The target is a class I SAM-dependent methyltransferase from Arthrobacter.

Target sequence: MTTIRYQEFEQLSARLVGTLHGRVLEIGAGTGANFDSLAADVDWIGLEPDEASRAELDARAEARGYRTPALSSFAEAIPLGSASVDAVLGTAVLCSVRDPAAVLAEVRRILRPGGRAVFAEHVAAPPGTLKRALQSAVSPLAARLDRGCRWNRDTAALLEAANLRGDLQRMEISQGMLPSVPAILFSGTVSG

Starting minibinder sequence: GVSREEAVRRIRKYFAQVSPEALKAFDDLVESGFFDDGDEDELEDLVDLFADVAAALLLQERMR

Structure prediction before any mutation:
């Protein structure tokens, strides 16, 4: 397991994202962190259920010439036709969705044959005893933890179970004086 | 082991790196008395655990 700095992880992720072409759906697009990494000719479609994030996302997308507003649905039911996109991109999204198996089934459905799925995910190992103690104290911090990434989700196993075949890179990300966080970069295809 | 005051000081330093909102949430937890009853060994363990929490939250912020 290689430990890398966040800036190096960002560069690896950006390079992988930059290899996408054609019609690309970004699941959990947030506020558009991946826009600078996408190739100039990508036909980008965003999906972000959070209204506040989506408002910022749409403003940044408009500045880049993307004219279609981001979709507001949850990724468990994507309002796109089967075999309608060339790639799906997600960063820090599989760890936070309610039903990751349903999301990955939708990803497989909407991808064209040979289409690509790219995921950059962190898999922080939450201290279960601390999370339970924060919940017992009814702490606002526990609510932030519950609304974010689900810490003990095995995203690599979820990708394998969904029959998305590809390259999985595992690493740990260092962030200054804070402990490292486990992460993965995944690039795979829908083959059949 | 570490005292309560030192544990809170160290954890606040970590959460200051995350965001103003995360720091506020931590300060609210301190005001709730969460750290008042631990012995020094338990408090030192909490410093380490909260460092992991801060690291996860910061990464979430960066990847948005």

All structures and effects described here are computed predictions, and none has been checked by experiment.

The first design mutates the binder's third helix with Asp52Phe and Val53Glu, and is predicted to improve binding. Asp52 only grazes target Pro179, whereas phenylalanine packs against it. Glu53 keeps valine's contact with target Trp151, reaches Val138, and hydrogen-bonds to Trp151 and the Ala142 backbone. Either mutation could help, although the pose also shifts. This design becomes the reference, the best so far, on which further mutations are made.

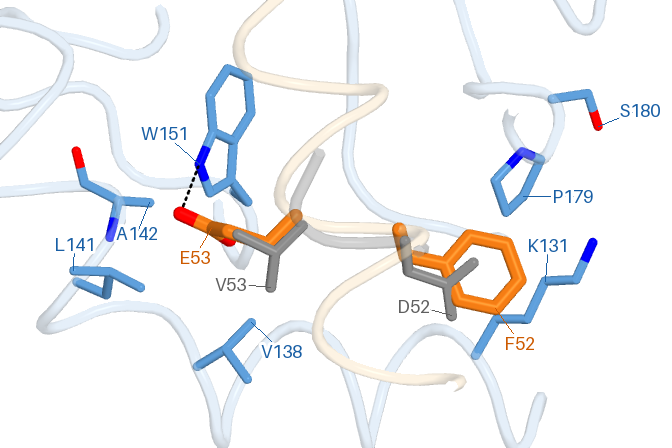
Asp52Phe and Val53Glu near target Ala142, Trp151 and Pro179, with old side chains gray, new ones orange and target residues blue. Each close-up shows one of several predicted models, with close polar atoms joined by dashes; the description keeps to bonds found in a majority of the models.

Phe15Gln with Leu59Asp ranks far lower, and no reliable pose emerges. In the reference, Phe15 in the first helix rests on target Leu141, while Leu59 in the third nestles among target Tyr6, His122, Ile173, Gln175 and Val181. Both mutations make hydrophobic contacts polar, and burying aspartate's charge is probably costly.

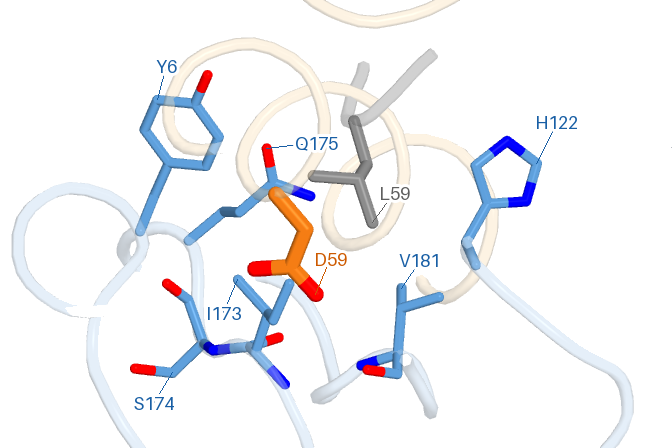
Leu59Asp, overlaid on the reference pose, with target Tyr6, His122, Ile173 and Val181.

Arg62Ile plus Met63Ile is predicted to weaken binding severely, leaving the binder's placement uncertain. Near the end of the third helix, Arg62 packs against target Tyr6 and hydrogen-bonds to Gln175, and Met63 reaches target Phe9, Ala92 and Ala120. Isoleucine has no polar side-chain group and may be too short and branched to replace methionine.

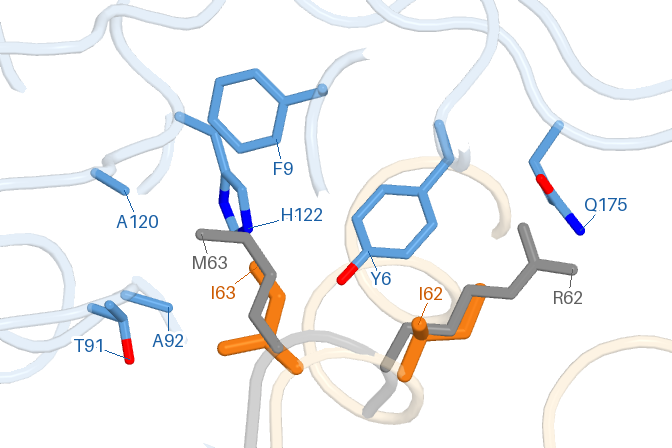
Arg62Ile and Met63Ile beside target Tyr6, Phe9, Ala92 and Gln175.

Combining Phe52His and Ala54Lys is predicted to be highly damaging. With no dependable pose, only the old contacts offer clues: Phe52 lies against target Pro179, and Ala54 brushes target Leu178. A more polar ring and a long, charged side chain may both suit this nonpolar loop poorly.

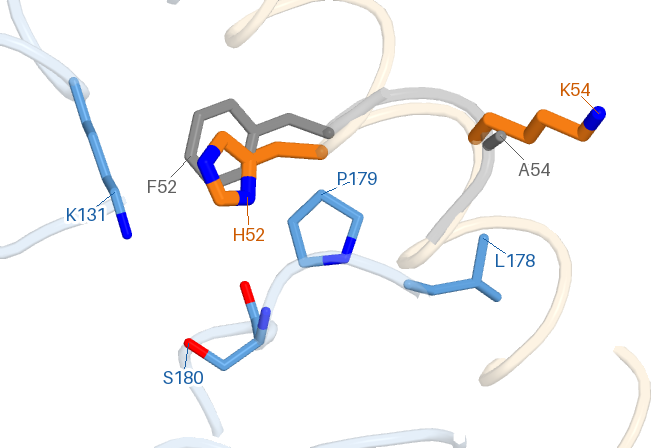
Phe52His and Ala54Lys near target Leu178 and Pro179.

The design with Ala55Ile and Leu58Thr ranks much lower and cannot be positioned with confidence. Ala55 sits against target Leu178 and Pro179, its backbone hydrogen-bonded to Gln175, which Leu58 also touches. Isoleucine may crowd this close approach, and both new residues branch at the beta carbon, which tends to disfavor helices.

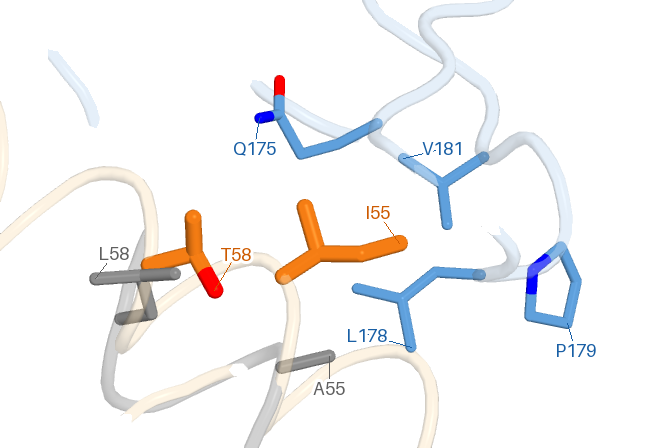
Ala55Ile and Leu58Thr with target Gln175, Leu178 and Pro179.

Ala22Gly together with Leu49Asp is predicted to be tolerated, with little net change. Position 22, in the second helix, scarcely meets the target either way. Asp49 gives up leucine's packing on target Leu134, but binder Phe50 picks up that contact, perhaps compensating. The reference stays.

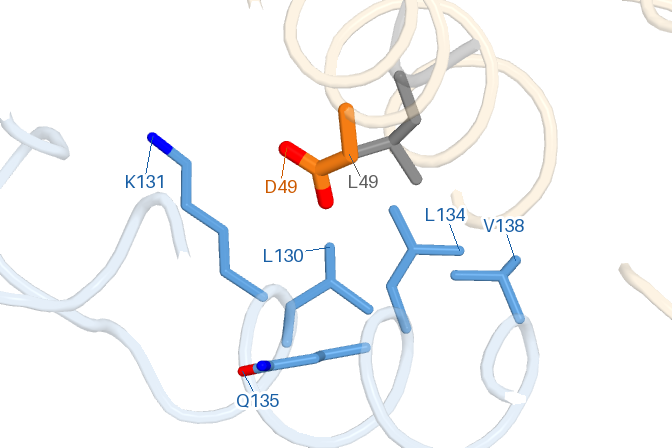
Leu49Asp near target Leu130 and Leu134.

Leu49Ile paired with Gln60His ranks about level with the reference and is not kept. Ile49 loses its hold on target Leu134. His60 retains glutamine's contact with target His122, adds a hydrogen bond to it and reaches Ala92, while binder Arg64 loses contacts. Gains and losses may cancel.

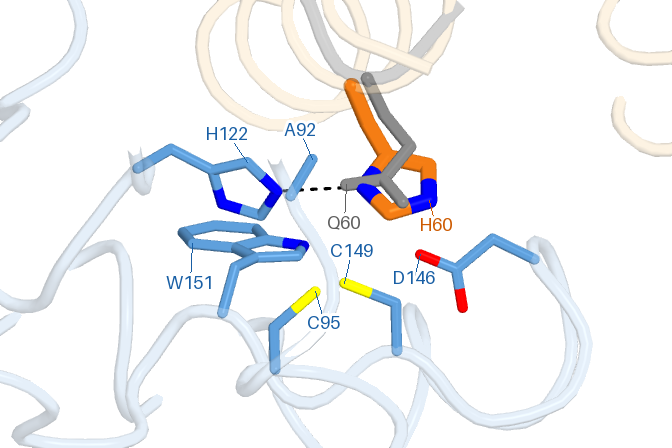
Gln60His beside target Ala92 and His122.

In the first helix, Phe15Tyr and Gln17Glu are together predicted to strengthen binding. Tyrosine preserves the aromatic packing on target Leu141, and Glu17, like glutamine, only skims the target around Leu178. These contacts hardly explain the gain, though binder Phe26 now also meets Leu141, and Phe50 meets target Ser139. This design becomes the reference.

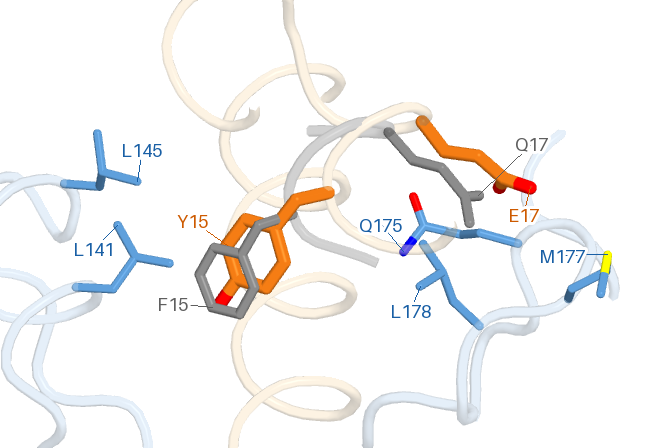
Phe15Tyr and Gln17Glu near target Leu141, Met177 and Leu178.

Leu49Ile, this time with Ala56Glu, ranks higher. Ile49 keeps the contact with target Leu134 but drops Ala137. Ala56 packs only on target Trp151, whereas glutamate also reaches Val181 and hydrogen-bonds to His122 and Gln135. Elsewhere, binder Asp28 gains a salt bridge to target Arg144. Glu56 looks the likelier contributor, since its carboxylate finds polar partners, but it is not tried alone. Both mutations enter the reference.

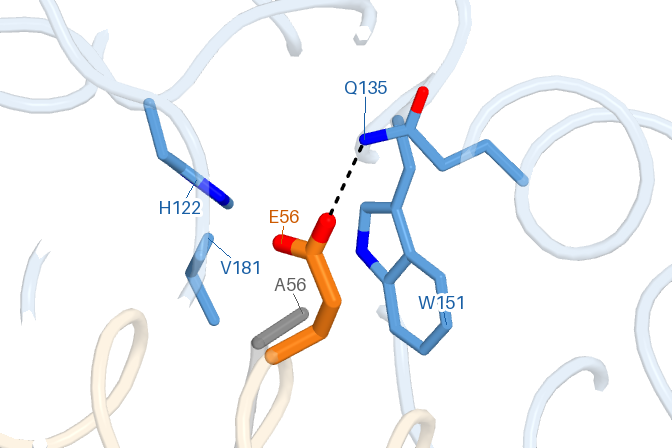
Ala56Glu among target His122, Gln135, Trp151 and Val181.

Phe52Val with Glu53Asn is predicted to impair binding sharply. Phe52 now spans target Lys131, Leu134, Gln135 and Pro179, of which valine retains only Pro179. Glu53 hydrogen-bonds to the side chain and backbone of target Ser139 and packs against Ala142 and Trp151, while asparagine just grazes Trp151. Both replacements seem too short.

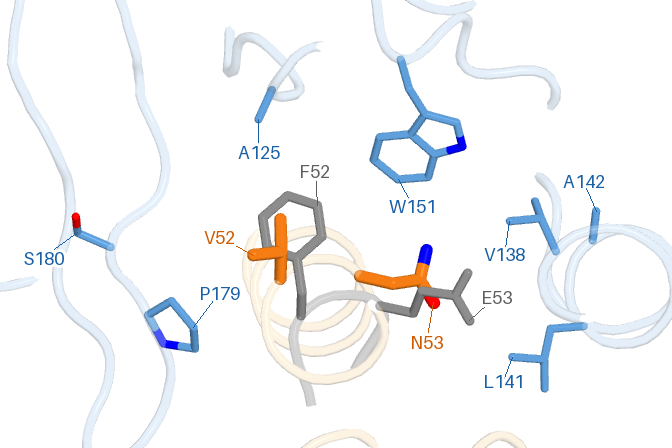
Phe52Val and Glu53Asn near target Ala142, Trp151 and Pro179.

A design carrying Glu21Ser and Arg62Asn ranks far lower. In the second helix, Glu21 packs on target Leu145 and forms a salt bridge with Arg147, and serine does neither. Asn62 preserves arginine's contacts with target Tyr6 and Gln175. The lost charge pair is thus the more visible explanation, though a cost from shortening residue 62 remains possible.

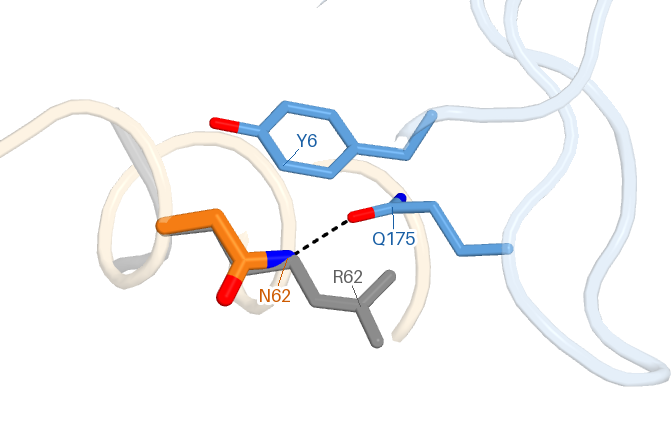
Arg62Asn with target Tyr6 and Gln175.

Gly38Arg and Leu43Tyr leave predicted binding essentially unchanged. These positions, in a loop and early in the third helix, make no lasting target contact before or after mutation, so the larger side chains presumably have nothing to engage. The reference stands.

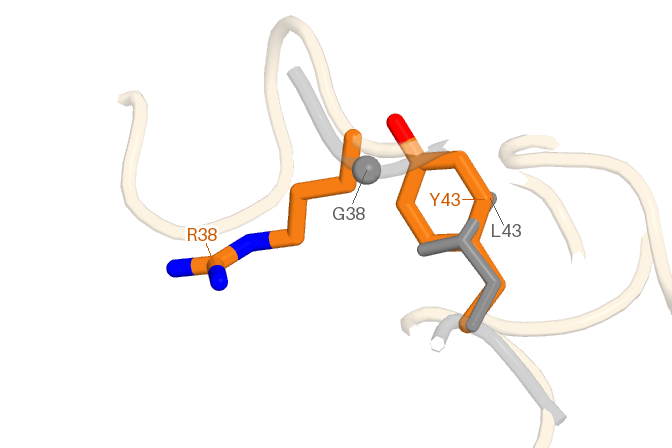
Gly38Arg and Leu43Tyr, with no target residue close enough to draw.

Val8Ile plus Glu40Asp is predicted to be tolerated, without benefit, and is not retained. These conservative mutations, in the first and third helices, involve residues that do not consistently touch the target in either form.

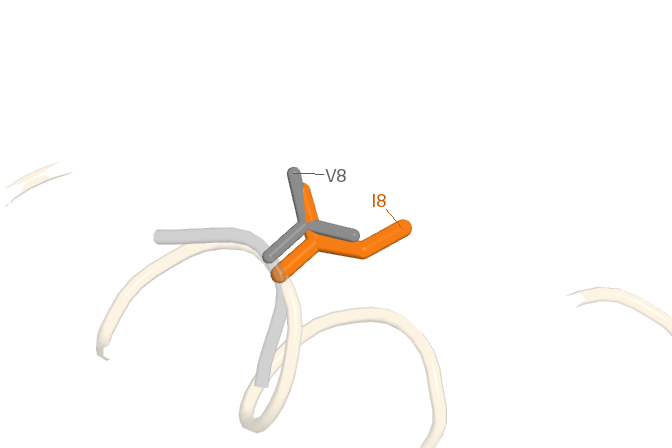
Val8Ile, with no target residue near enough to show.

Glu53Asn, now alongside Leu58Tyr, is predicted to weaken binding greatly. Asn53 loses the hydrogen bonds to target Ser139 and meets Leu130 and Leu145 instead. Tyr58 adds target Tyr6 and Leu178 to leucine's contact with Gln175, but the pose shifts, and binder Asp28 loses its salt bridge. Extra packing apparently cannot make up for this.

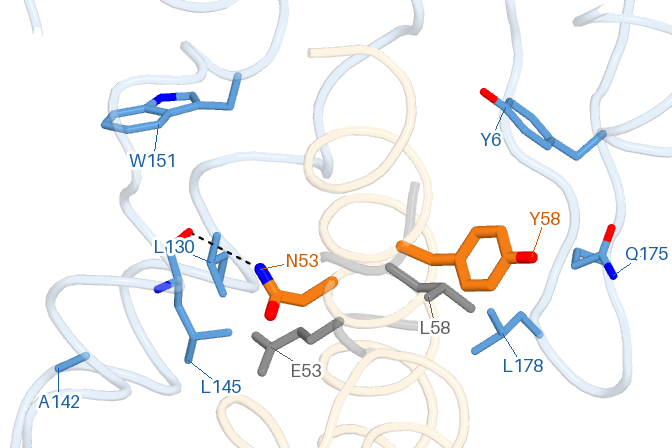
Glu53Asn and Leu58Tyr with target Tyr6, Leu130, Leu145 and Gln175.

Restoring the starting residues through Glu53Val and Glu56Ala ranks much lower. Val53 still touches target Trp151, and Ala56 brushes His122 and Val181, but the glutamates' hydrogen bonds vanish. Binder Tyr15, Phe26 and Leu29 also leave target Leu141. The glutamates appear to matter as a pair, though their separate shares are unresolved.

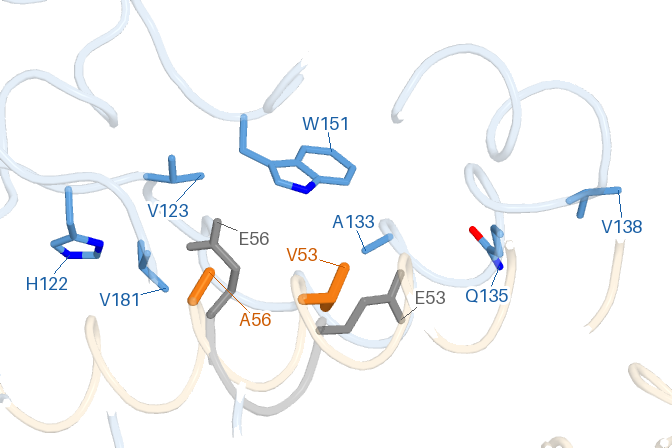
Glu53Val and Glu56Ala near target His122, Gln135 and Trp151.

The best design overall carries Phe15Tyr, Gln17Glu, Leu49Ile, Asp52Phe, Val53Glu and Ala56Glu. It ranks far above the start, and its interface is predicted with confidence.

Final sequence: GVSREEAVRRIRKYYAEVSPEALKAFDDLVESGFFDDGDEDELEDLVDIFAFEAAELLLQERMR

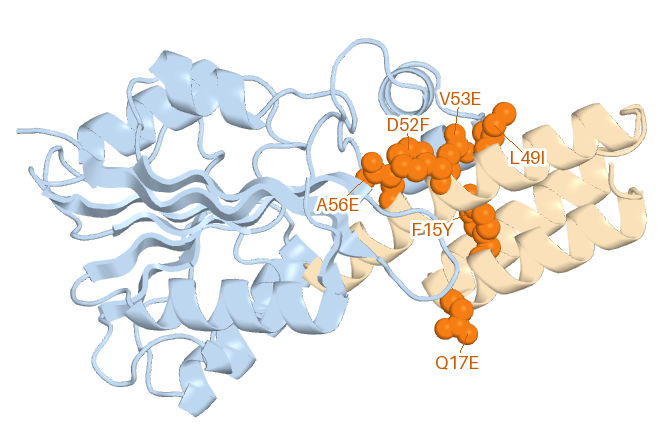
The final complex, with the target pale blue, the binder pale orange and side chains that differ from the start as orange spheres.

Against this target, the predictions favor an interface carried mainly by the binder's third helix, with the caveat that mutations are only assessed in pairs. They favor a large hydrophobic ring at 52 beside target Pro179, a small residue at 55, leucine at 59 against target Ile173 and Val181, and methionine at 63 reaching target Phe9. Glutamates suit 53 and 56, where they pack on target Trp151 while hydrogen-bonding to Ser139, and to His122 and Gln135, respectively. Arginine at 62 engages target Tyr6 and Gln175. From the other helices, an aromatic residue at 15 covers target Leu141, and acidic residues at 21 and 28 pair with target Arg147 and Arg144.

The predictions argue against shortening Glu21, Glu53 or Glu56, putting charge at 54 or 59, and placing beta-branched residues at 55, 58, 62 or 63. Binder position 49 appears permissive, and the mutations tried at 8, 38, 40 and 43 offer no predicted gain.